# Fitting a nanobody to a YcfA family protein

This site on a YcfA family protein poses a problem of mixed chemistry. Aromatic rings and small nonpolar residues lie among charged side chains and loop backbone. A binder has to cover greasy surface while compensating any polar group that it takes away from water.

Target sequence: MVTRDFSGYDVMKVLVNKGNFERTRVRGDHVRLEWVHPDGSDVETRHVTVPLHDRVRVGTLRQIAENAGAKEFDAFCRWVDRNR

Starting nanobody: EVQLVESGGGVVQPGGSLRLSCAASGFTIRFSNMYWYRQAAGIERELIAAILSDGDINYVDSVKGRFTISRDNSENTMYLQMNSLRAEDTGLYYCARDRNYLPFHPPRESDIDSWGQGTLVTVSS

All structures and binding effects described here are computed predictions, and none is an experimental finding. Numbering is sequential along each chain and follows no antibody scheme. Residues belong to the nanobody unless labelled as the target's.

In the starting model, the nanobody touches the target with its binding loops, CDR1, CDR2 and CDR3. Each variant is made from the best design so far, the incumbent, and compared with it.

## H105N

Q: What happens when H105N replaces a CDR3 histidine with a smaller amide?

A: The predicted gain is large. H105 rests against target K71, whereas N105 touches target A70 and K71 and hydrogen-bonds to the backbone of target G69 and K71. The amide probably suits this loop because it can pair with exposed peptide groups. Nearby, Y101 gains a hydrogen bond to target D39, L102 meets target W35, and F104 reaches target A68. H105N is carried forward.

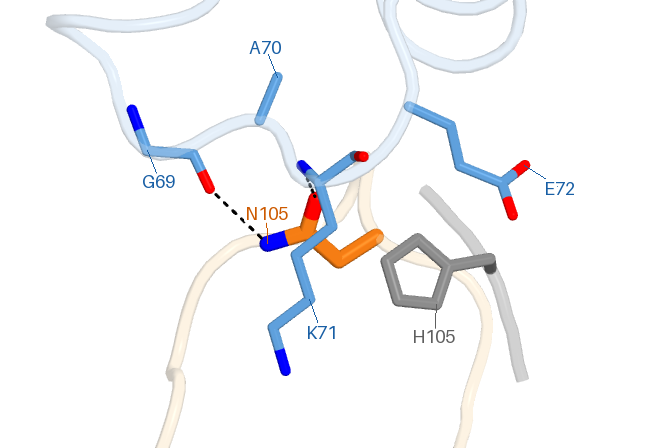
H105N beside target G69, A70, K71 and E72, with the old binder laid onto the new pose, the old side chain gray, the new one orange and target residues blue. The close-ups each come from a single predicted structure, whose polar contacts are dashed; the text counts only contacts that most of the models share.

## D54V, L102W and N105S

Q: How does D54V in CDR2 fare together with L102W and N105S in CDR3?

A: The variant scores far below the incumbent. Beforehand, D54 touches target K18 and hydrogen-bonds to target W79, L102 lies against target W35 and G69, and N105 holds the target's loop backbone. The variant cannot be placed reliably, so lost hydrogen bonds and crowding by tryptophan are only possible causes.

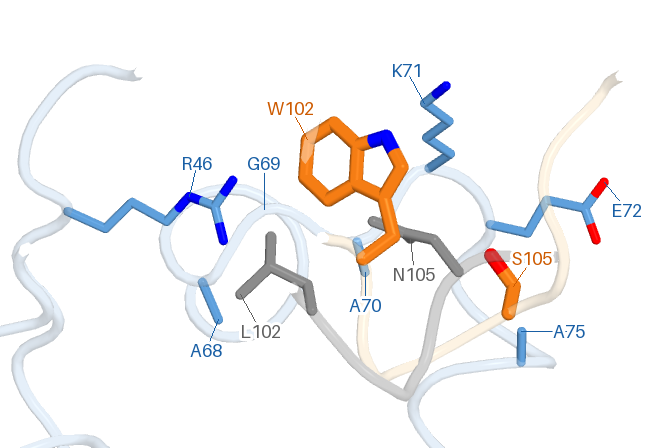
L102W and N105S with target R46, A68, G69 and K71.

## F27H, F31W and R108W

Q: What follows from changing CDR1 rings with F27H and F31W, while R108W adds a ring to CDR3?

A: A large predicted loss follows. Position 27 still only grazes target D39, and W31 adds target N20 to the existing contact with target P38. W108 removes a positive charge near target K71 but finds no lasting partner. The cost may be indirect, since Y101 loses its packing against target W35 and its hydrogen bond to target D39.

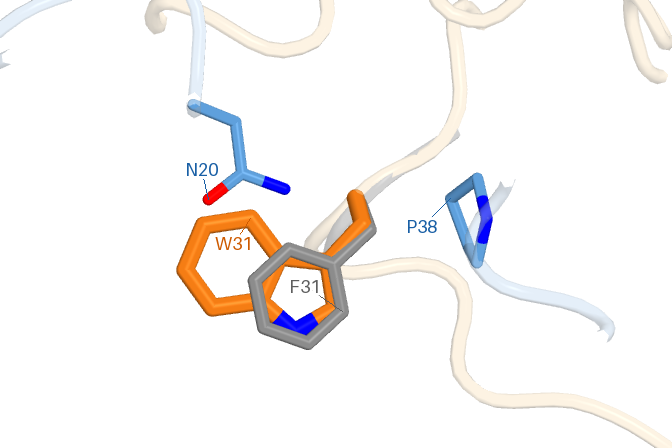
F31W beside target N20 and P38.

## N105S and R108D

Q: N105S shortens a CDR3 side chain, and R108D reverses a nearby charge. How does the pair compare?

A: It scores below the incumbent. The charge reversal should relieve repulsion from target K71, but neither new residue makes a stable contact. Serine may be too short to reproduce the asparagine's bonds to the target backbone. The hydrogen bond from Y101 to target D39 also disappears.

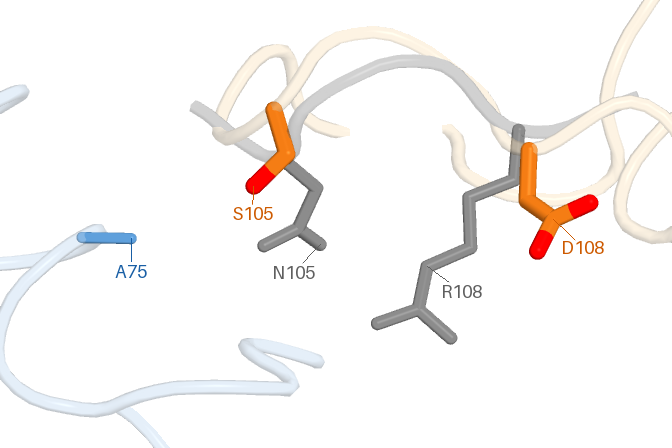
N105S and R108D with target A75, the old binder laid onto the new pose.

## F104V

Q: F104V trades a CDR3 ring for a small branched side chain. What is the result?

A: The result is a large predicted loss. F104 nestles against target A68, A70, F76 and W79, and with valine there is no convincing model of the complex. Hydrophobicity alone seems insufficient here: the patch probably needs the reach and flat face of the ring.

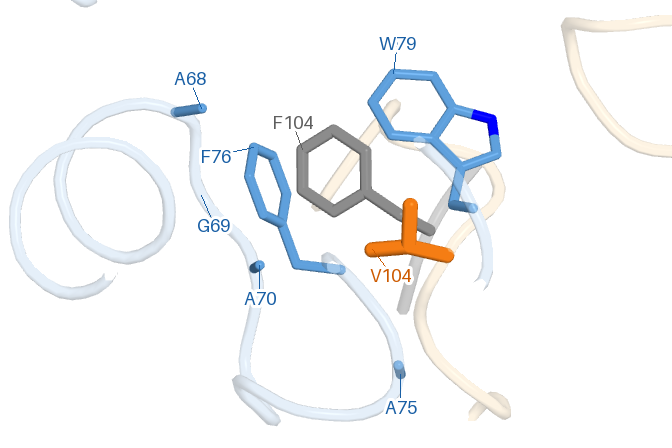
F104V among target A68, A70, F76 and W79.

## S53Q, D54W and Y101H

Q: How do the larger CDR2 residues of S53Q and D54W combine with Y101H in CDR3?

A: Together they give a predicted loss. Q53 only brushes the target. W54 lies against target K18 and N20 but lacks the hydrogen bond to target W79. H101 keeps target H37 and P38 while giving up target W35 and D39. Either sacrifice could contribute.

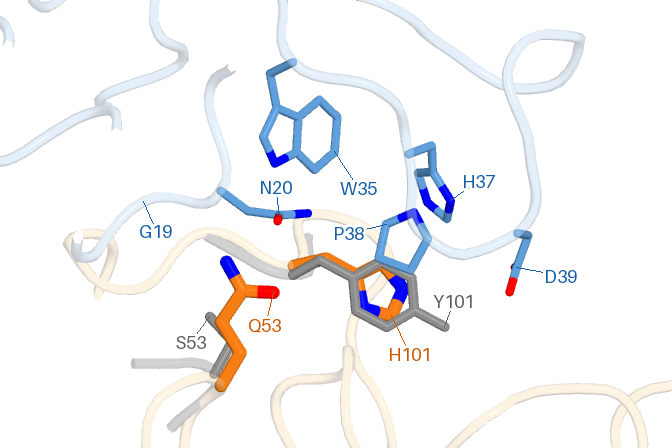
Y101H and S53Q with target G19, N20, W35, H37, P38 and D39.

## Y101K and F104M

Q: What if Y101K and F104M replace CDR3 rings with flexible chains?

A: The predicted loss is large. Y101 had covered target W35, H37 and P38, and F104 the patch around target F76 and W79. Lysine could in principle pair with target D39, but no dependable pose emerges to show this, and the mutations' effects cannot be separated.

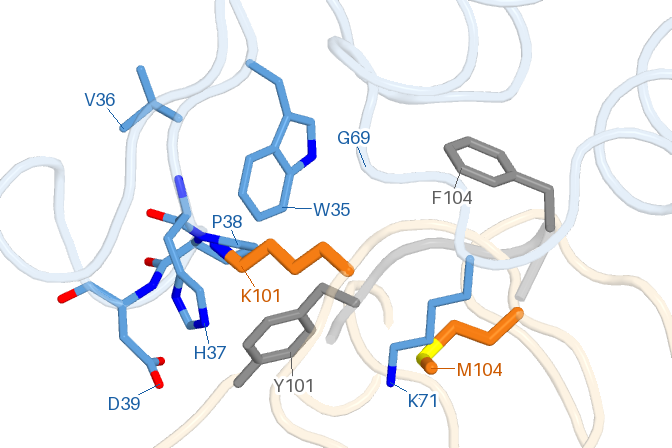
F104M and Y101K laid onto the earlier design's pose, with target W35, H37, P38, D39 and G69.

## D54N, R97I and D111Y

Q: D54N in CDR2 and R97I and D111Y in CDR3 each remove a charge. Where does the variant land?

A: It scores below the incumbent. N54 bonds to the backbone of target K18 instead of to target W79. I97 drops the salt bridge to target D39. Y111 exchanges a salt bridge with target K71 for packing there and a hydrogen bond to target E72. Elsewhere, R108 gains a bridge to target E72, while D56 loses its bridge to target R82. The new contacts apparently do not repay those lost.

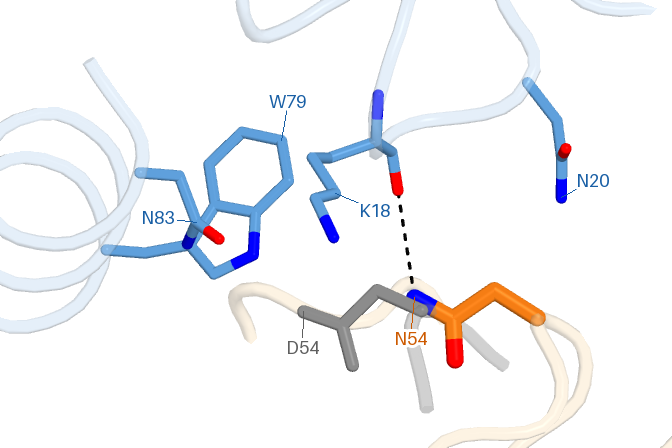
D54N with target K18, N20, W79 and N83.

## N105S and P106V

Q: What comes of mutating neighbours in CDR3 with N105S and P106V?

A: This variant scores far below the incumbent. The bonds from N105 to the target backbone vanish, as does the packing of P106 against target E72 and A75, and neither replacement settles on the target. Y101 also loses its bond to target D39. Proline restricts the backbone, so removing it may loosen the loop as well.

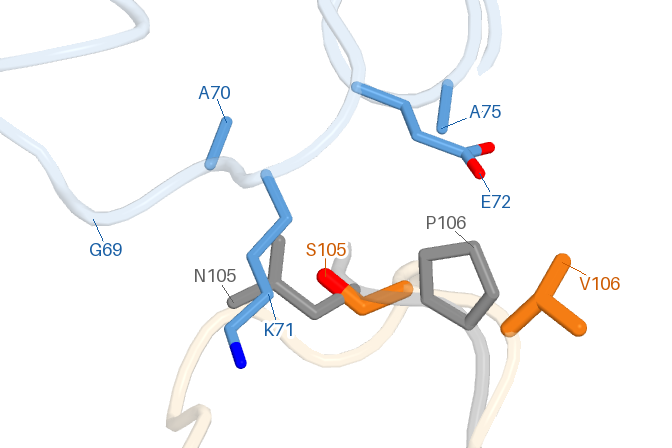
N105S and P106V beside target G69, K71, E72 and A75.

## I57T and Y101R

Q: How does the design respond to I57T in CDR2 with Y101R in CDR3?

A: It shows a predicted gain. R101 preserves the tyrosine's packing against target W35, H37 and P38, and replaces the hydrogen bond to target D39 with a salt bridge, while R97 loses its own bridge there. Arginine's long stem and charged tip plausibly suit this loop. Position 57 has no stable contact before or after, though a contribution from it cannot be excluded. Both mutations are carried forward.

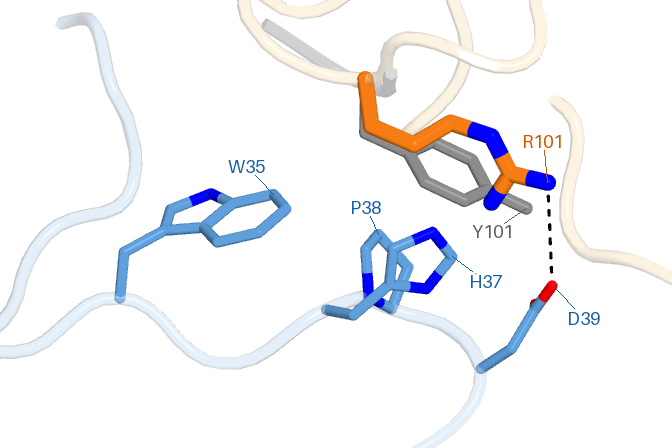
Y101R beside target W35, H37, P38 and D39.

## D54F, D56S and R108L

Q: What is the effect of neutralizing CDR2 acids with D54F and D56S, and a CDR3 base with R108L?

A: The effect is a large predicted loss. In the incumbent, D54 bonds to target W79, D56 pairs with target R82, and R108 pairs with target E72 despite lying near target K71. The variant has no trustworthy pose, perhaps because these polar links help orient the nanobody.

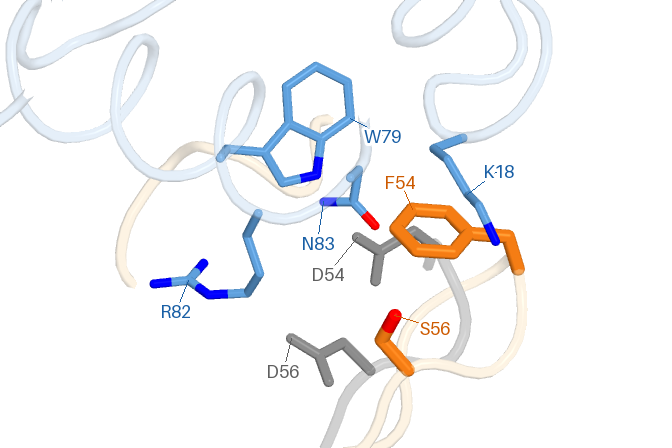
D54F and D56S with target K18, W79, R82 and N83.

## F31Y and R101I

Q: F31Y adds a hydroxyl in CDR1, and R101I makes a CDR3 position nonpolar. How do they fare?

A: The pair scores below the incumbent. Position 31 stays against target P38. I101 still covers target W35, H37 and P38 but cannot form the salt bridge to target D39, and N100 loses a hydrogen bond to target K71. These polar losses are a likely explanation.

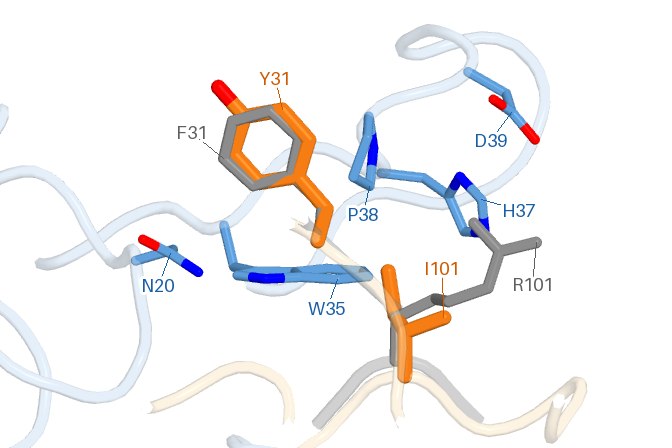
R101I and F31Y with target N20, W35, H37, P38 and D39.

## R99D and R101V

Q: What happens when R99D and R101V lower the positive charge of CDR3?

A: A large predicted loss results. R99 sits near the like charge of target K71, but D99 forms no bridge there and merely skims target H37. V101 keeps the packing at its position without the bridge to target D39, and N100 again loses its bond to target K71. Any relief from repulsion appears to be outweighed.

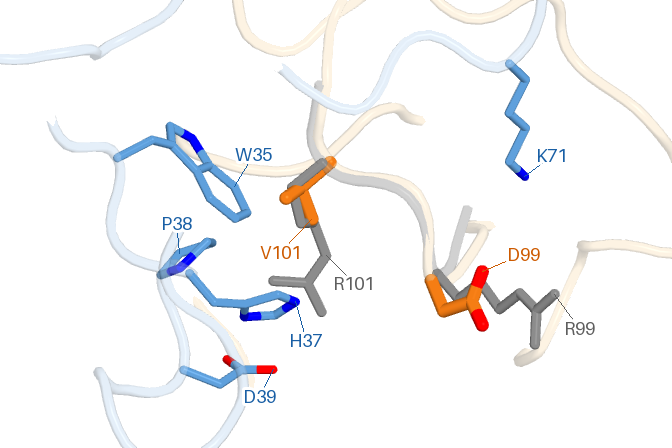
R101V and R99D with target W35, H37, P38, D39 and K71.

## R30S, F31Y and L52K

Q: How does a variant with R30S and F31Y in CDR1 and L52K in CDR2 compare?

A: It scores above the incumbent. S30 gives up a glancing contact with target N20, Y31 rests on target P38 as phenylalanine did, and position 52 has no lasting target contact in either form. The contacts do not explain the gain, and no single mutation can take the credit. All three are carried forward.

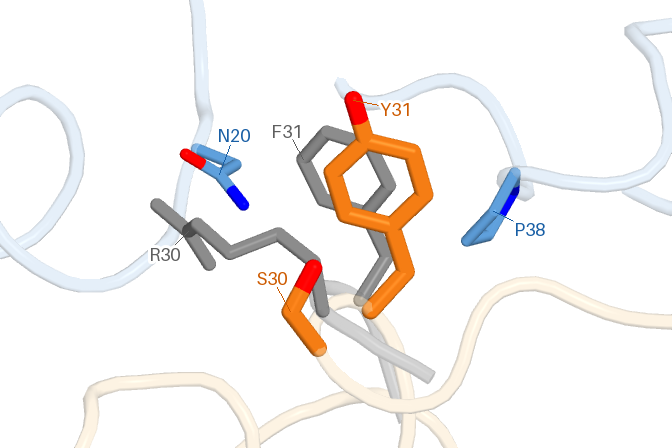
F31Y and R30S beside target N20 and P38.

## L102N and N105L

Q: L102N and N105L swap a nonpolar and a polar residue within CDR3. What does the swap do?

A: It brings a large predicted loss. L102 had lain against target F21, W35 and G69, while N105 bonded to the target backbone. No reliable complex is found. The swap probably mismatches both places, offering an amide to aromatic surface and a hydrocarbon to peptide groups.

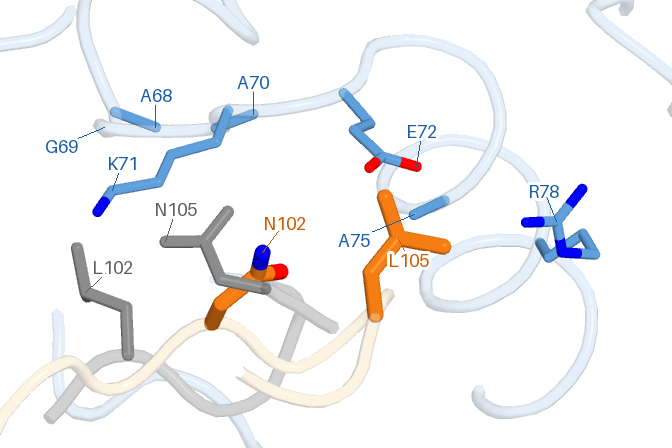
N105L and L102N laid onto the earlier design's pose, with target A68, G69, A70 and K71.

## F104M and N105S

Q: F104M stays nonpolar and N105S stays polar. How do these CDR3 mutations score?

A: They score far below the incumbent. The variant's placement is uncertain, so the explanation rests on the old contacts. Methionine lacks the ring that lies against target F76 and W79, and serine lacks the amide that bonds to target G69 and K71. Shape may matter as much as polarity.

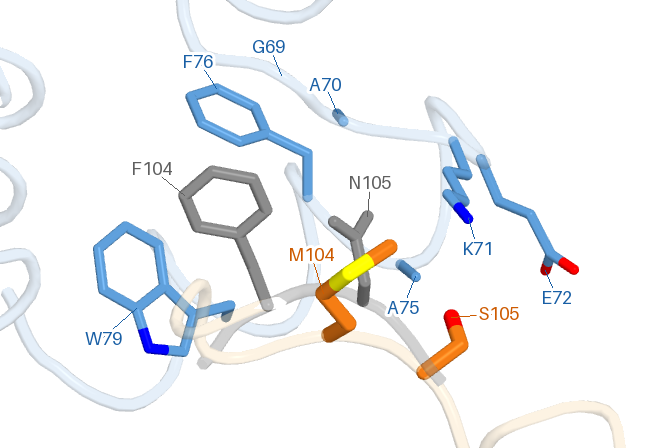
F104M and N105S laid onto the earlier design's pose, with target G69, K71, F76 and W79.

## D54E

Q: What if D54E lengthens a CDR2 acid by one methylene group?

A: The predicted loss is large. Like aspartate, E54 touches target K18 and hydrogen-bonds to target W79, so the local contacts do not explain the result. N100 does lose its bond to target K71, which may mean that the longer side chain shifts the fit elsewhere.

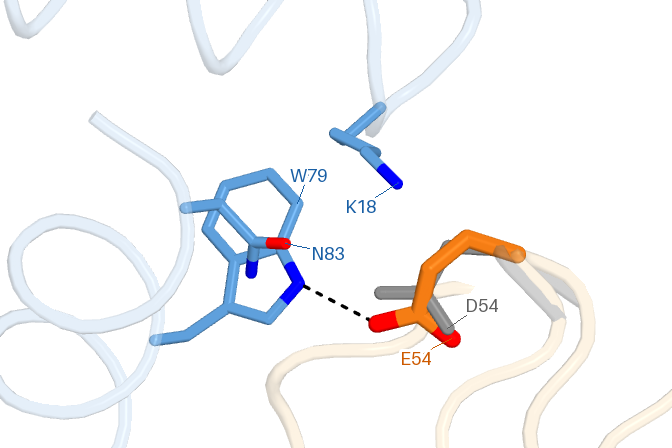
D54E with target K18, W79 and N83.

## D54P, P103S and P106Q

Q: D54P puts a proline into CDR2, while P103S and P106Q take prolines out of CDR3. What follows?

A: The variant scores far below the incumbent. P103 had fitted against target G19 and W79, and P106 against target E72 and A75. Proline at 54 cannot reproduce the aspartate side chain's hydrogen bonding. Both loops may change shape, but there is no reliable pose to confirm it.

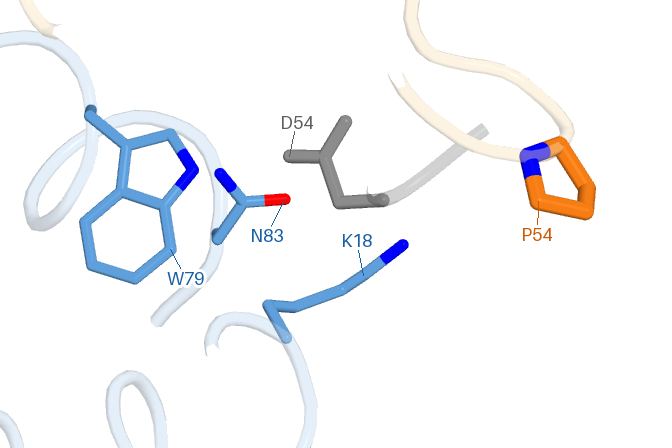
D54P laid onto the earlier design's pose, with target K18, W79 and N83.

## R101S and D111Y

Q: What is the outcome when R101S and D111Y replace opposite charges in CDR3 with hydroxyl-bearing residues?

A: It is a predicted loss. S101 retains only target P38, and Y111 touches target K71 without the former salt bridge. N100 also loses its bond to that lysine. R97 regains its bridge to target D39 and R99 makes a backbone hydrogen bond with target H37, but this seems to be incomplete compensation.

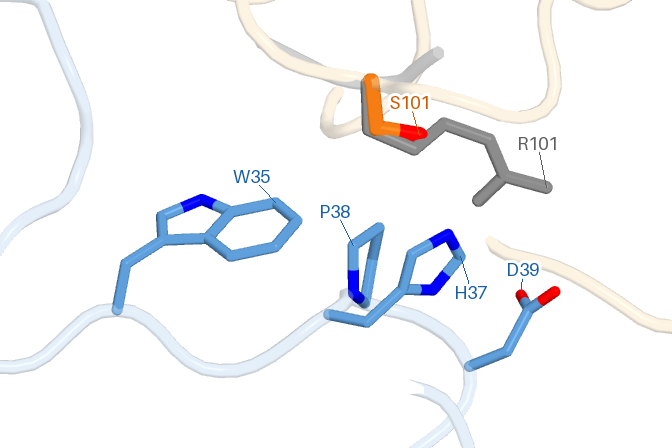
R101S beside target W35, H37, P38 and D39.

## What this target wants

The best design carries R30S, F31Y, L52K, I57T, Y101R and H105N. It scores far above the starting nanobody, and its interface is modelled with confidence.

Final sequence: EVQLVESGGGVVQPGGSLRLSCAASGFTISYSNMYWYRQAAGIERELIAAIKSDGDTNYVDSVKGRFTISRDNSENTMYLQMNSLRAEDTGLYYCARDRNRLPFNPPRESDIDSWGQGTLVTVSS

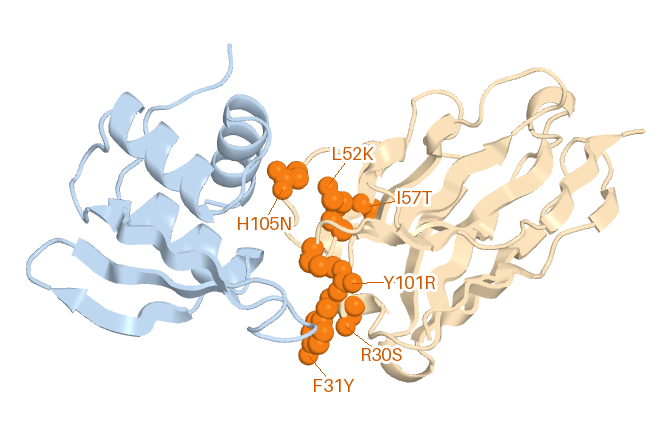
The whole final complex, with the target pale blue, the binder pale orange and side chains that differ from the start as orange spheres.

The predictions favor an interface carried mainly by CDR3. Single mutations support a phenylalanine ring at 104 against target F76 and W79, an asparagine amide at 105 for the backbone of target G69 and K71, and, in CDR2, a short acid at 54 beside target K18 and W79.

Combined mutations give less direct support to arginine at 101, which covers target W35, H37 and P38 while pairing with target D39, and to nonpolar packing by L102, P103 and P106. Around this core, Y31 rests on target P38, N100 hydrogen-bonds to target K71, and D56, R108 and D111 pair with target R82, E72 and K71 respectively.

The predictions argue against shrinking F104, replacing N105 or stripping away salt bridges, and even a conservative lengthening of D54 carries a large predicted cost.